The target is a Sphingomonadaceae protein annotated as containing an alkaline proteinase inhibitor/outer membrane lipoprotein Omp19 domain, and the sequence used may be only part of it.

Target sequence: MMRVRYVAGILLALAATPAAARPASEIERYYLGRYVVKTEDSARTVCRAEIAWADDVGGEFVATGCGAVPAIAESARWFFDEDKGEVRFEDPLHKSRFRLRETDAGFIAILPDESRYWFENAPKPASKPARRARRRS

The binder is a nanobody, numbered sequentially along its chain, starting from: QVKLQESGGGLVQPGESLTLSCAVSVRISSIAVLGWYRQAPGKQREMVASIITPRFSKYLDSVKGRFTVSRDNTKNTVKLQMNSLKPEDTAIYYCNAKGREGDDVVQYWGQGTQVTVSS

Computed backbone of the complex, before any changes:
């Protein structure tokens, strides 16, 4: 004779209101792009990342080959924190993973353990041979 | 194309104040980062003050509390209030604007305005 008791608890899920569709703002556009992720001190390439925007979703983040840096690899969303003047990155469960700041030397990622990585704009794909490479300003 | 024109530089004595102004050819609400750089003779250009859209400002440590960057979206200008000026503040001051155009981060510079603090 087996007796199983379940206590049914009422779980109130906090429903996040979906963001209204909108284009990226000026500061959000400033951070968009493809990046090579490099160690701060030796400028050694670690992996690649993309900071993107979808009007109906908001900030999207894709890390490629970043397994050595879990905070970067596991991030999927971003937003600009106006109070701190920095980009904040989150995993799919909204856990904060790292921050990105503009500096005179470029964009620097800062992890919770204070390790730091450059986000350098990735080179454009090679153009056809008949055209000269355009210099970046 | 963004054009920047500085004004308000000059010769002053230590402890005096100056206000630099930068006229911008496009709406400054459409520019991600606006700021002021300076370059003294024989030195590298350095950031003095930066204002990140919409309201975050940062400063070089040596000017904190003395300098204030601000913008007026209505007059389309960026200002640098410089108080308690020291001889070490002598430099050419440049207005700077940063944004993104396509895949590139783009910077625009003014021609500069001379600030000289004499003894």
């Amino acid at each position: 004779m087996m007796r199983v008791r379940y206590v049914a608890g009422i779980l109130l899920a906090l429903a996040a209101t979906p963001a209204a569709a909108r284009p990226a703002s000026e500061i959000e556009r400033y951070y968009l792009g493809r990046y090579v992720v490099k160690t701060e001190d030796s400028a050694r390439t670690v992996c690649r990342a993309e900071i993107a925007w979808a009007d109906d979703v908001g900030g999207e983040f894709v890390a490629t080959g970043c397994g050595a840096v879990p905070a970067i690899a596991e991030s999927a969303r971003w937003f600009f924190d106006e109070d701190k003047g920095e980009v904040r990155f989150e995993d799919p469960l909204h856990k904060s993973r790292f921050r990105l700041r503009e500096t005179d030397a470029g964009f620097i990622a800062i992890l919770p353990d204070e390790s730091r990585y450059w986000f350098e704009n990735a080179p454009k794909p090679a153009s056809k041979p008949a055209r000269r490479a355009r210099r970046r300003s | 194309q963004v054009k920047l024109q500085e004004s308000g530089g000059g010769l002053v004595q230590p402890g005096e104040s100056l206000t630099l102004s930068c006229a911008v050819s496009v709406r400054i609400s459409s520019i991600a980062v606006l700021g002021w750089y300076r370059q003294a003779p024989g030195k590298q250009r350095e950031m003095v003050a930066s204002i990140i859209t919409p309201r975050f400002s940062k400063y070089l440590d040596s000017v904190k509390g003395r300098f204030t960057v601000s913008r007026d979206n209505t007059k389309n200008t960026v200002k640098l209030q410089m108080n308690s000026l020291k001889p070490e503040d002598t430099a050419i001051y440049y207005c700077n604007a940063k944004g993104r155009e396509g895949d590139d981060v783009v910077q625009y510079w003014g021609q500069g305005t001379q600030v000289t603090v004499s003894s």

The site on the target combines a helical stretch from Glu26 to Tyr31, strand residues including Phe80, Glu102 and Phe107, and a charged loop from Glu82 to Lys84. All structures and binding effects here are computed, not measured. Each mutant is built on and compared with the parent, the best design up to that point.

Arg55His replaces a CDR2 arginine that forms salt bridges with target Glu82 and Asp83. This variant is predicted to engage the target about as strongly as the parent, and is not kept. His55 only grazes the two acids, and binder Asp104 loses its salt bridge to target Lys124. These exposed ion pairs probably contribute little.

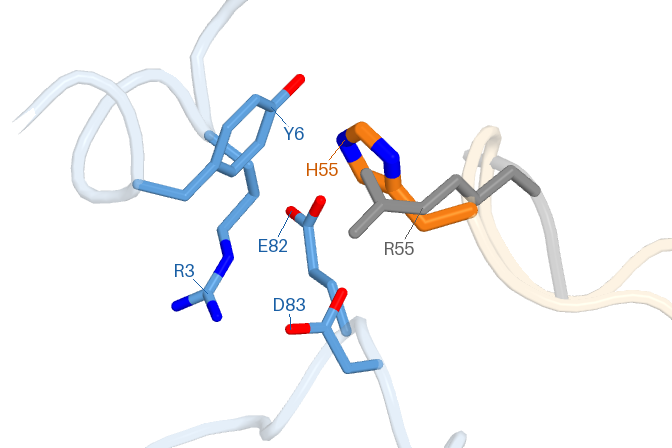
Arg55His near target Glu82 and Asp83, with the old side chain gray, the new one orange and target residues blue. The close-ups each come from a single predicted structure, whose polar contacts are dashed; the discussion ignores those that don't recur across predictions.

Phe56Thr changes the neighboring residue, whose ring rests on target Lys84 and Gly85. The substitution severely compromises predicted affinity, and no reliable pose emerges. Glycine leaves backbone exposed for a flat ring to cover, which a short, branched threonine probably cannot do.

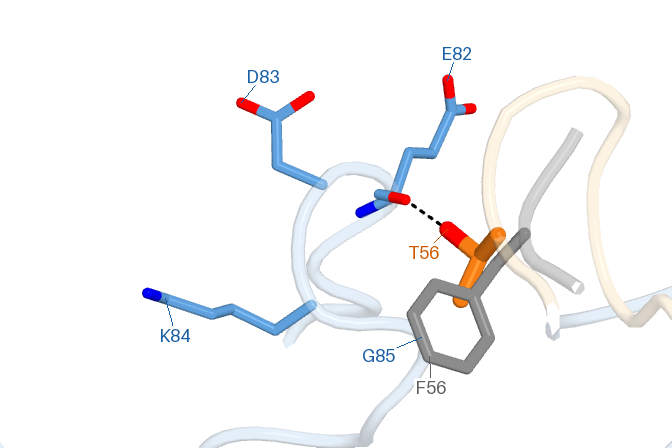
Phe56Thr beside target residues Glu82 to Gly85.

Ala32Pro/Arg55His/Gly99Arg alters all three CDRs. Ala32 packs against target Ile27 and Tyr30, Arg55 pairs with the loop acids, and Gly99 brushes Tyr30. Predicted affinity goes up, and this mutant becomes the parent. Pro32 keeps the alanine's contacts and adds target Glu26, while His55 and Arg99 make only glancing contact and the salt bridge from binder Asp104 is lost. Since Arg55His alone is neutral, the gain likely involves the other two substitutions, perhaps through extra packing or stiffer loops.

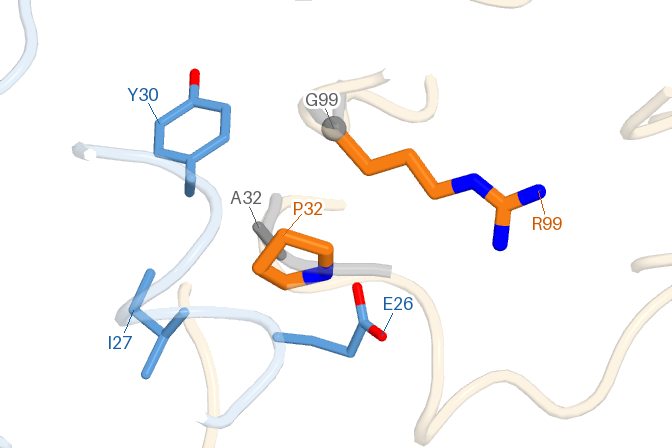
Ala32Pro and Gly99Arg with target Glu26, Ile27 and Tyr30.

Ser29Lys/Arg99Gly changes two binder residues that only skim the target, at Glu26 and Tyr30 respectively. The prediction flags a loss of affinity. The new residues are just as peripheral, but Pro32 stops packing on target Glu26 and binder Arg100 on target Arg29, while binder Asp103 gains packing on target Lys124. A glycine may loosen CDR3, though the lysine could equally be responsible.

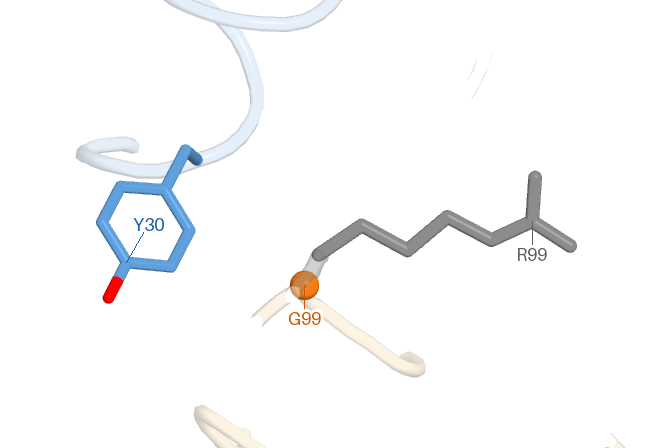
Arg99Gly next to target Tyr30.

Lys98Met/Asp103Gln removes two CDR3 charges. Lys98 lies against target Tyr30 and forms a salt bridge with Glu102, and Asp103 pairs with target Lys124. This binder should bind far less avidly than the parent, by the computation, and has no dependable pose. Methionine can mimic lysine's hydrocarbon stem but not its charge, so lost ion pairing is a plausible cause, at either position or both.

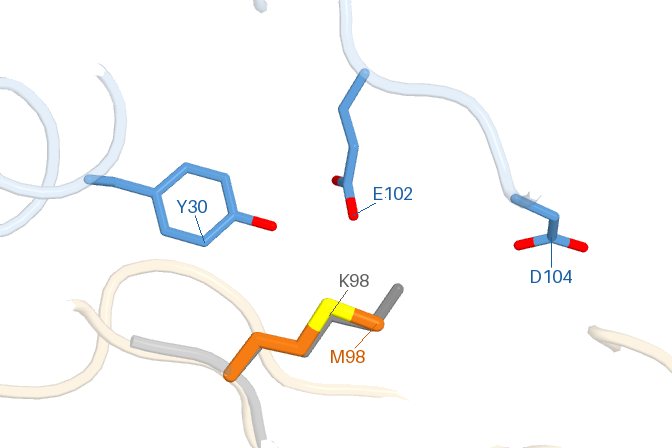
Lys98Met overlaid on the parent's pose, with target Tyr30, Glu102 and Asp104.

Phe56His swaps the ring that, in this parent, covers target Asp83, Lys84 and Gly85. The variant is modelled as engaging the target less strongly than the parent. His56 still reaches Lys84 and Gly85 but no longer packs on Asp83. Binder Tyr37 loses its hydrogen bond to target Asp104, and binder Asp103 gains packing on target Lys124. A smaller, more polar ring appears to be a poorer cover for this loop.

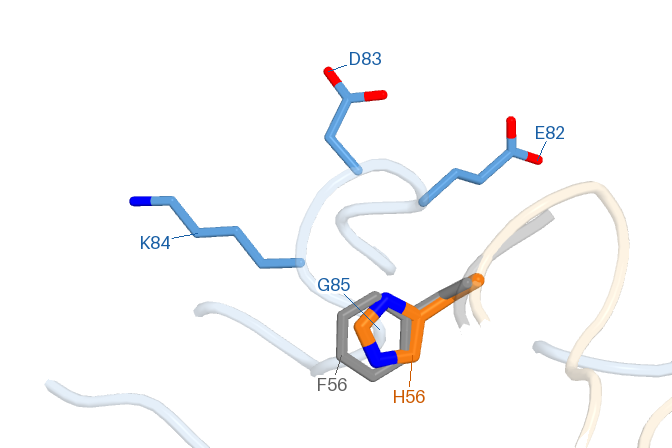
Phe56His against target Asp83, Lys84 and Gly85.

Arg100Thr replaces a CDR3 arginine that packs on target Arg29, Tyr30 and Leu32 and hydrogen bonds to their backbone and to Tyr35. The substitution sharply reduces predicted affinity, leaving no credible pose. Arginine can offer several hydrogen bonds to the backbone carbonyls exposed at a helix end, and threonine presumably lacks both the reach and the donors.

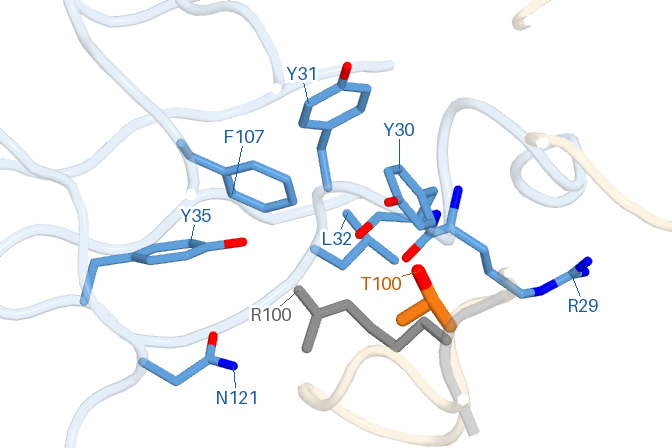
Arg100Thr overlaid on the parent's pose, with target Arg29, Tyr30, Leu32 and Tyr35.

Ser30Asn/Val105Thr changes a CDR1 serine that brushes target Glu26 and a CDR3 valine that packs on target Tyr30. Computed affinity drops steeply, and the model cannot place the binder with confidence. Threonine has valine's shape but puts a hydroxyl in a nonpolar contact, which may be costly. An effect of Asn30 cannot be excluded.

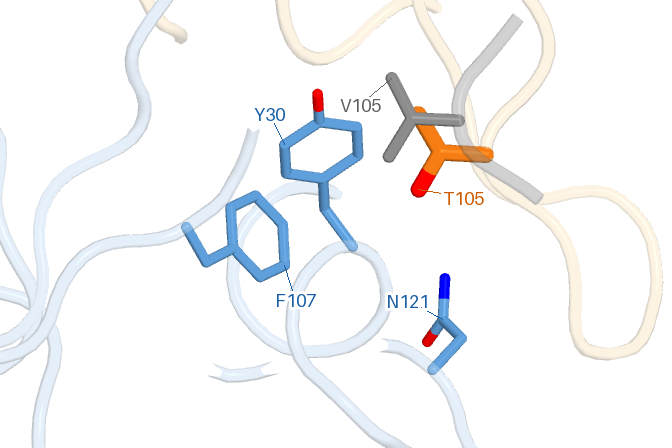
Val105Thr with target Tyr30, Phe107 and Asn121.

Pro54Glu/Val105Ile changes the same valine beside target Tyr30, along with a CDR2 proline that rests on target Glu82. The prediction flags a large affinity gain, making this the new parent. Ile105 packs on both Tyr30 and Phe107 of the target, whereas Glu54 has no stable contact. Binder Asp103 gains packing on target Lys124, and binder Tyr37 loses its bond to target Asp104. Better filling of the aromatic patch is an attractive explanation, but removing the proline may also relax CDR2.

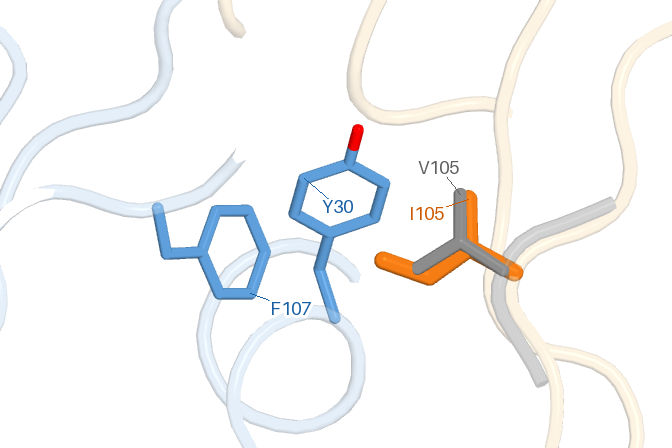
Val105Ile with target Tyr30 and Phe107.

In Ile52Val/His55Ser/Ile105Phe, the outgoing Ile52 packs on target Ile27 and Phe80, His55 grazes Glu82, and Ile105 sits against Tyr30 and Phe107. The mutant is expected to bind less avidly than the parent. Val52 and Phe105 keep the same partners, Ser55 hydrogen bonds to target Glu82, and binder Arg100 adds a bond to target Asn121. The contacts do not explain the loss, though valine may underfill its space or phenylalanine crowd its own.

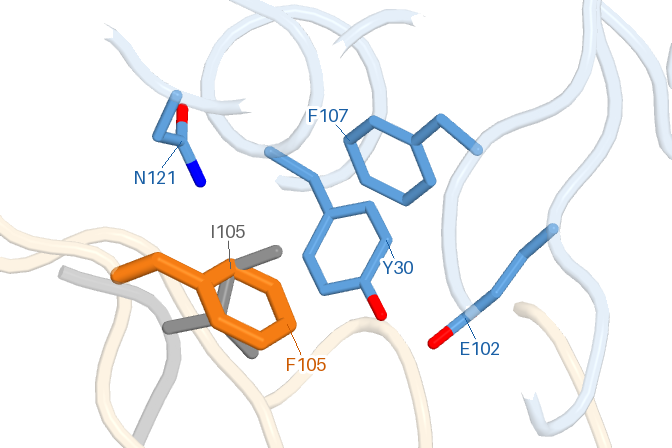
Ile105Phe among target Tyr30, Glu102, Phe107 and Asn121.

Ile52Met/Arg99Trp/Arg100Pro replaces the isoleucine on target Ile27 and Phe80, the arginine that skims Tyr30, and the arginine bonded to the helix end. Predicted engagement is far weaker than the parent's, with no trustworthy pose. Proline can donate no hydrogen bonds, so its effect would fit the Arg100Thr result, although the other two substitutions may contribute.

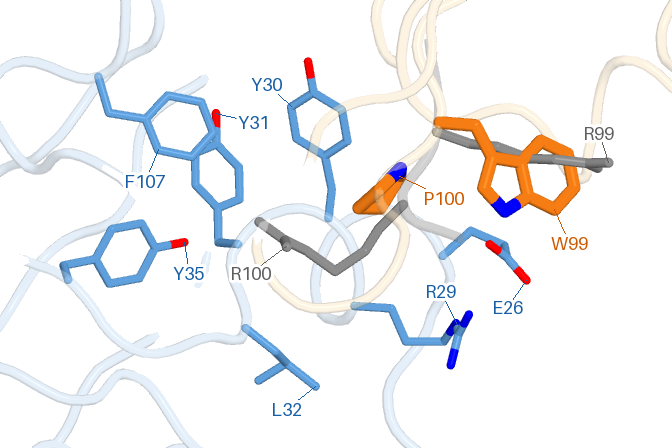
Arg100Pro and Arg99Trp overlaid on the parent's pose, with target Arg29, Tyr30, Leu32 and Tyr35.

Lys98Asp reverses the charge of the residue that lies on target Tyr30 and pairs with Glu102. It badly compromises predicted affinity, and the binder finds no convincing pose. Aspartate would face a like charge and is probably too short to pack along the tyrosine. This single substitution shows that the position matters in its own right.

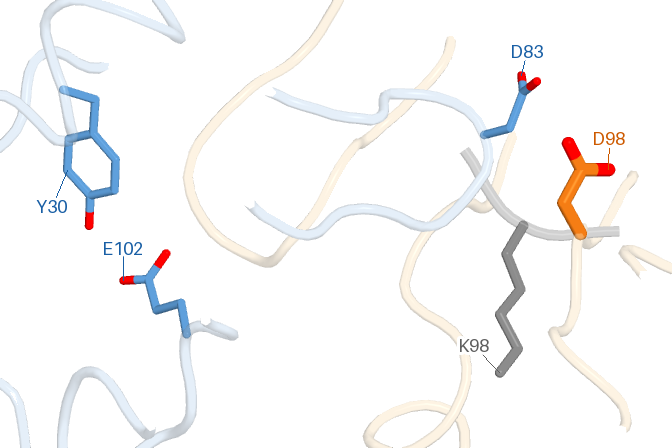
Lys98Asp with target Tyr30, Asp83 and Glu102.

Phe56Tyr/Lys98Arg/Ile105Leu makes conservative changes at the binder's contacts with target Lys84 and Gly85, Tyr30 and Glu102, and Tyr30 and Phe107, respectively. Predicted affinity holds roughly steady, and the parent stays. Each new residue keeps its predecessor's contacts, though binder Arg100 loses a bond to the backbone of target Arg29. Preserving the ring, the positive charge and the aliphatic bulk seems sufficient, although opposing effects could be cancelling.

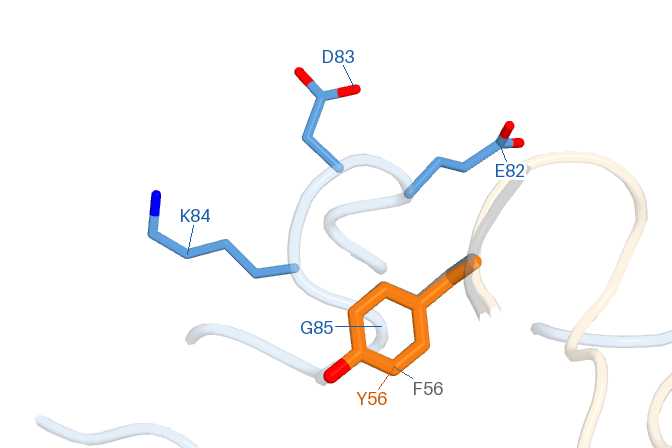
Phe56Tyr beside target Lys84 and Gly85.

Ser30Arg/Phe56Gln replaces the serine near target Glu26 and the ring on target Lys84 and Gly85. The prediction flags a large affinity loss. Arg30 forms a salt bridge with Glu26, and Gln56 still touches both loop residues. In line with the other changes at position 56, touching the loop may be no substitute for covering it with a large ring, but Arg30 is not tested separately.

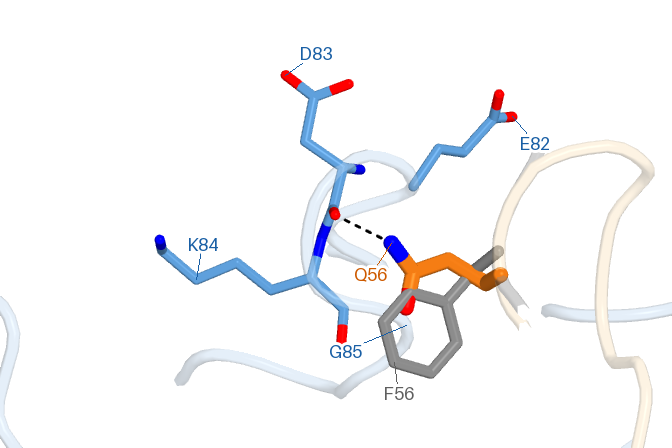
Phe56Gln near target Glu82, Asp83, Lys84 and Gly85.

Thr53Gly removes a CDR2 side chain that packs on target Ile27. The mutant is predicted to bind more avidly than the parent, and is kept. Gly53 only lightly touches target Ile27, Phe80 and Glu82, and binder Ile52 also loses its packing on Ile27, but the backbone of Glu54 now hydrogen bonds to target Glu82. Glycine's flexibility probably lets CDR2 settle closer to the target loop.

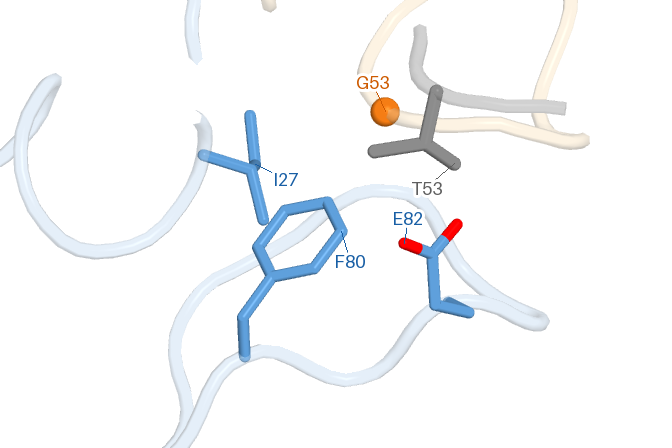
Thr53Gly with target Ile27, Phe80 and Glu82.

The best design is therefore Ala32Pro/Thr53Gly/Pro54Glu/Arg55His/Gly99Arg/Val105Ile. It has a confidently modelled interface and is predicted to bind far better than the starting nanobody.

Final sequence: QVKLQESGGGLVQPGESLTLSCAVSVRISSIPVLGWYRQAPGKQREMVASIIGEHFSKYLDSVKGRFTVSRDNTKNTVKLQMNSLKPEDTAIYYCNAKRREGDDIVQYWGQGTQVTVSS

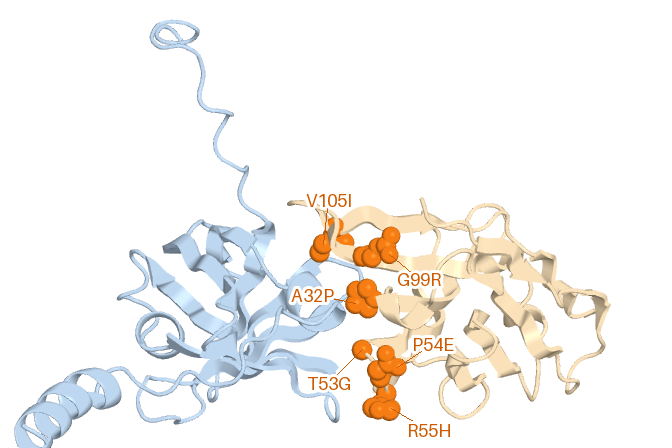
The final complex, with the target pale blue, the binder pale orange and side chains that differ from the start as orange spheres.

The predictions favor a binder that surrounds target Tyr30, here with Pro32, Val33, Lys98, Arg100 and Ile105. Position 100 calls for arginine, bonded to the helix-end backbone and target Tyr35. Position 98 calls for a long, positive side chain facing target Glu102, and position 105 for an aliphatic one, such as isoleucine or leucine, spanning target Tyr30 and Phe107. In CDR2, the predictions favor phenylalanine or possibly tyrosine at 56 over target Lys84 and Gly85, and glycine at 53 beside the Ile52 that packs on target Phe80. Pro32, Glu54 and Arg99 belong to favored combinations without individual proof.

The changes to avoid are shortening Arg100, removing or reversing the charge at 98, and putting a smaller, polar residue at 56 or, less certainly, a polar one at 105. Peripheral salt bridges look like a poor priority: those from Arg55 can go with little predicted cost, and one added at position 30 does not rescue a mutant that lacks the ring at 56.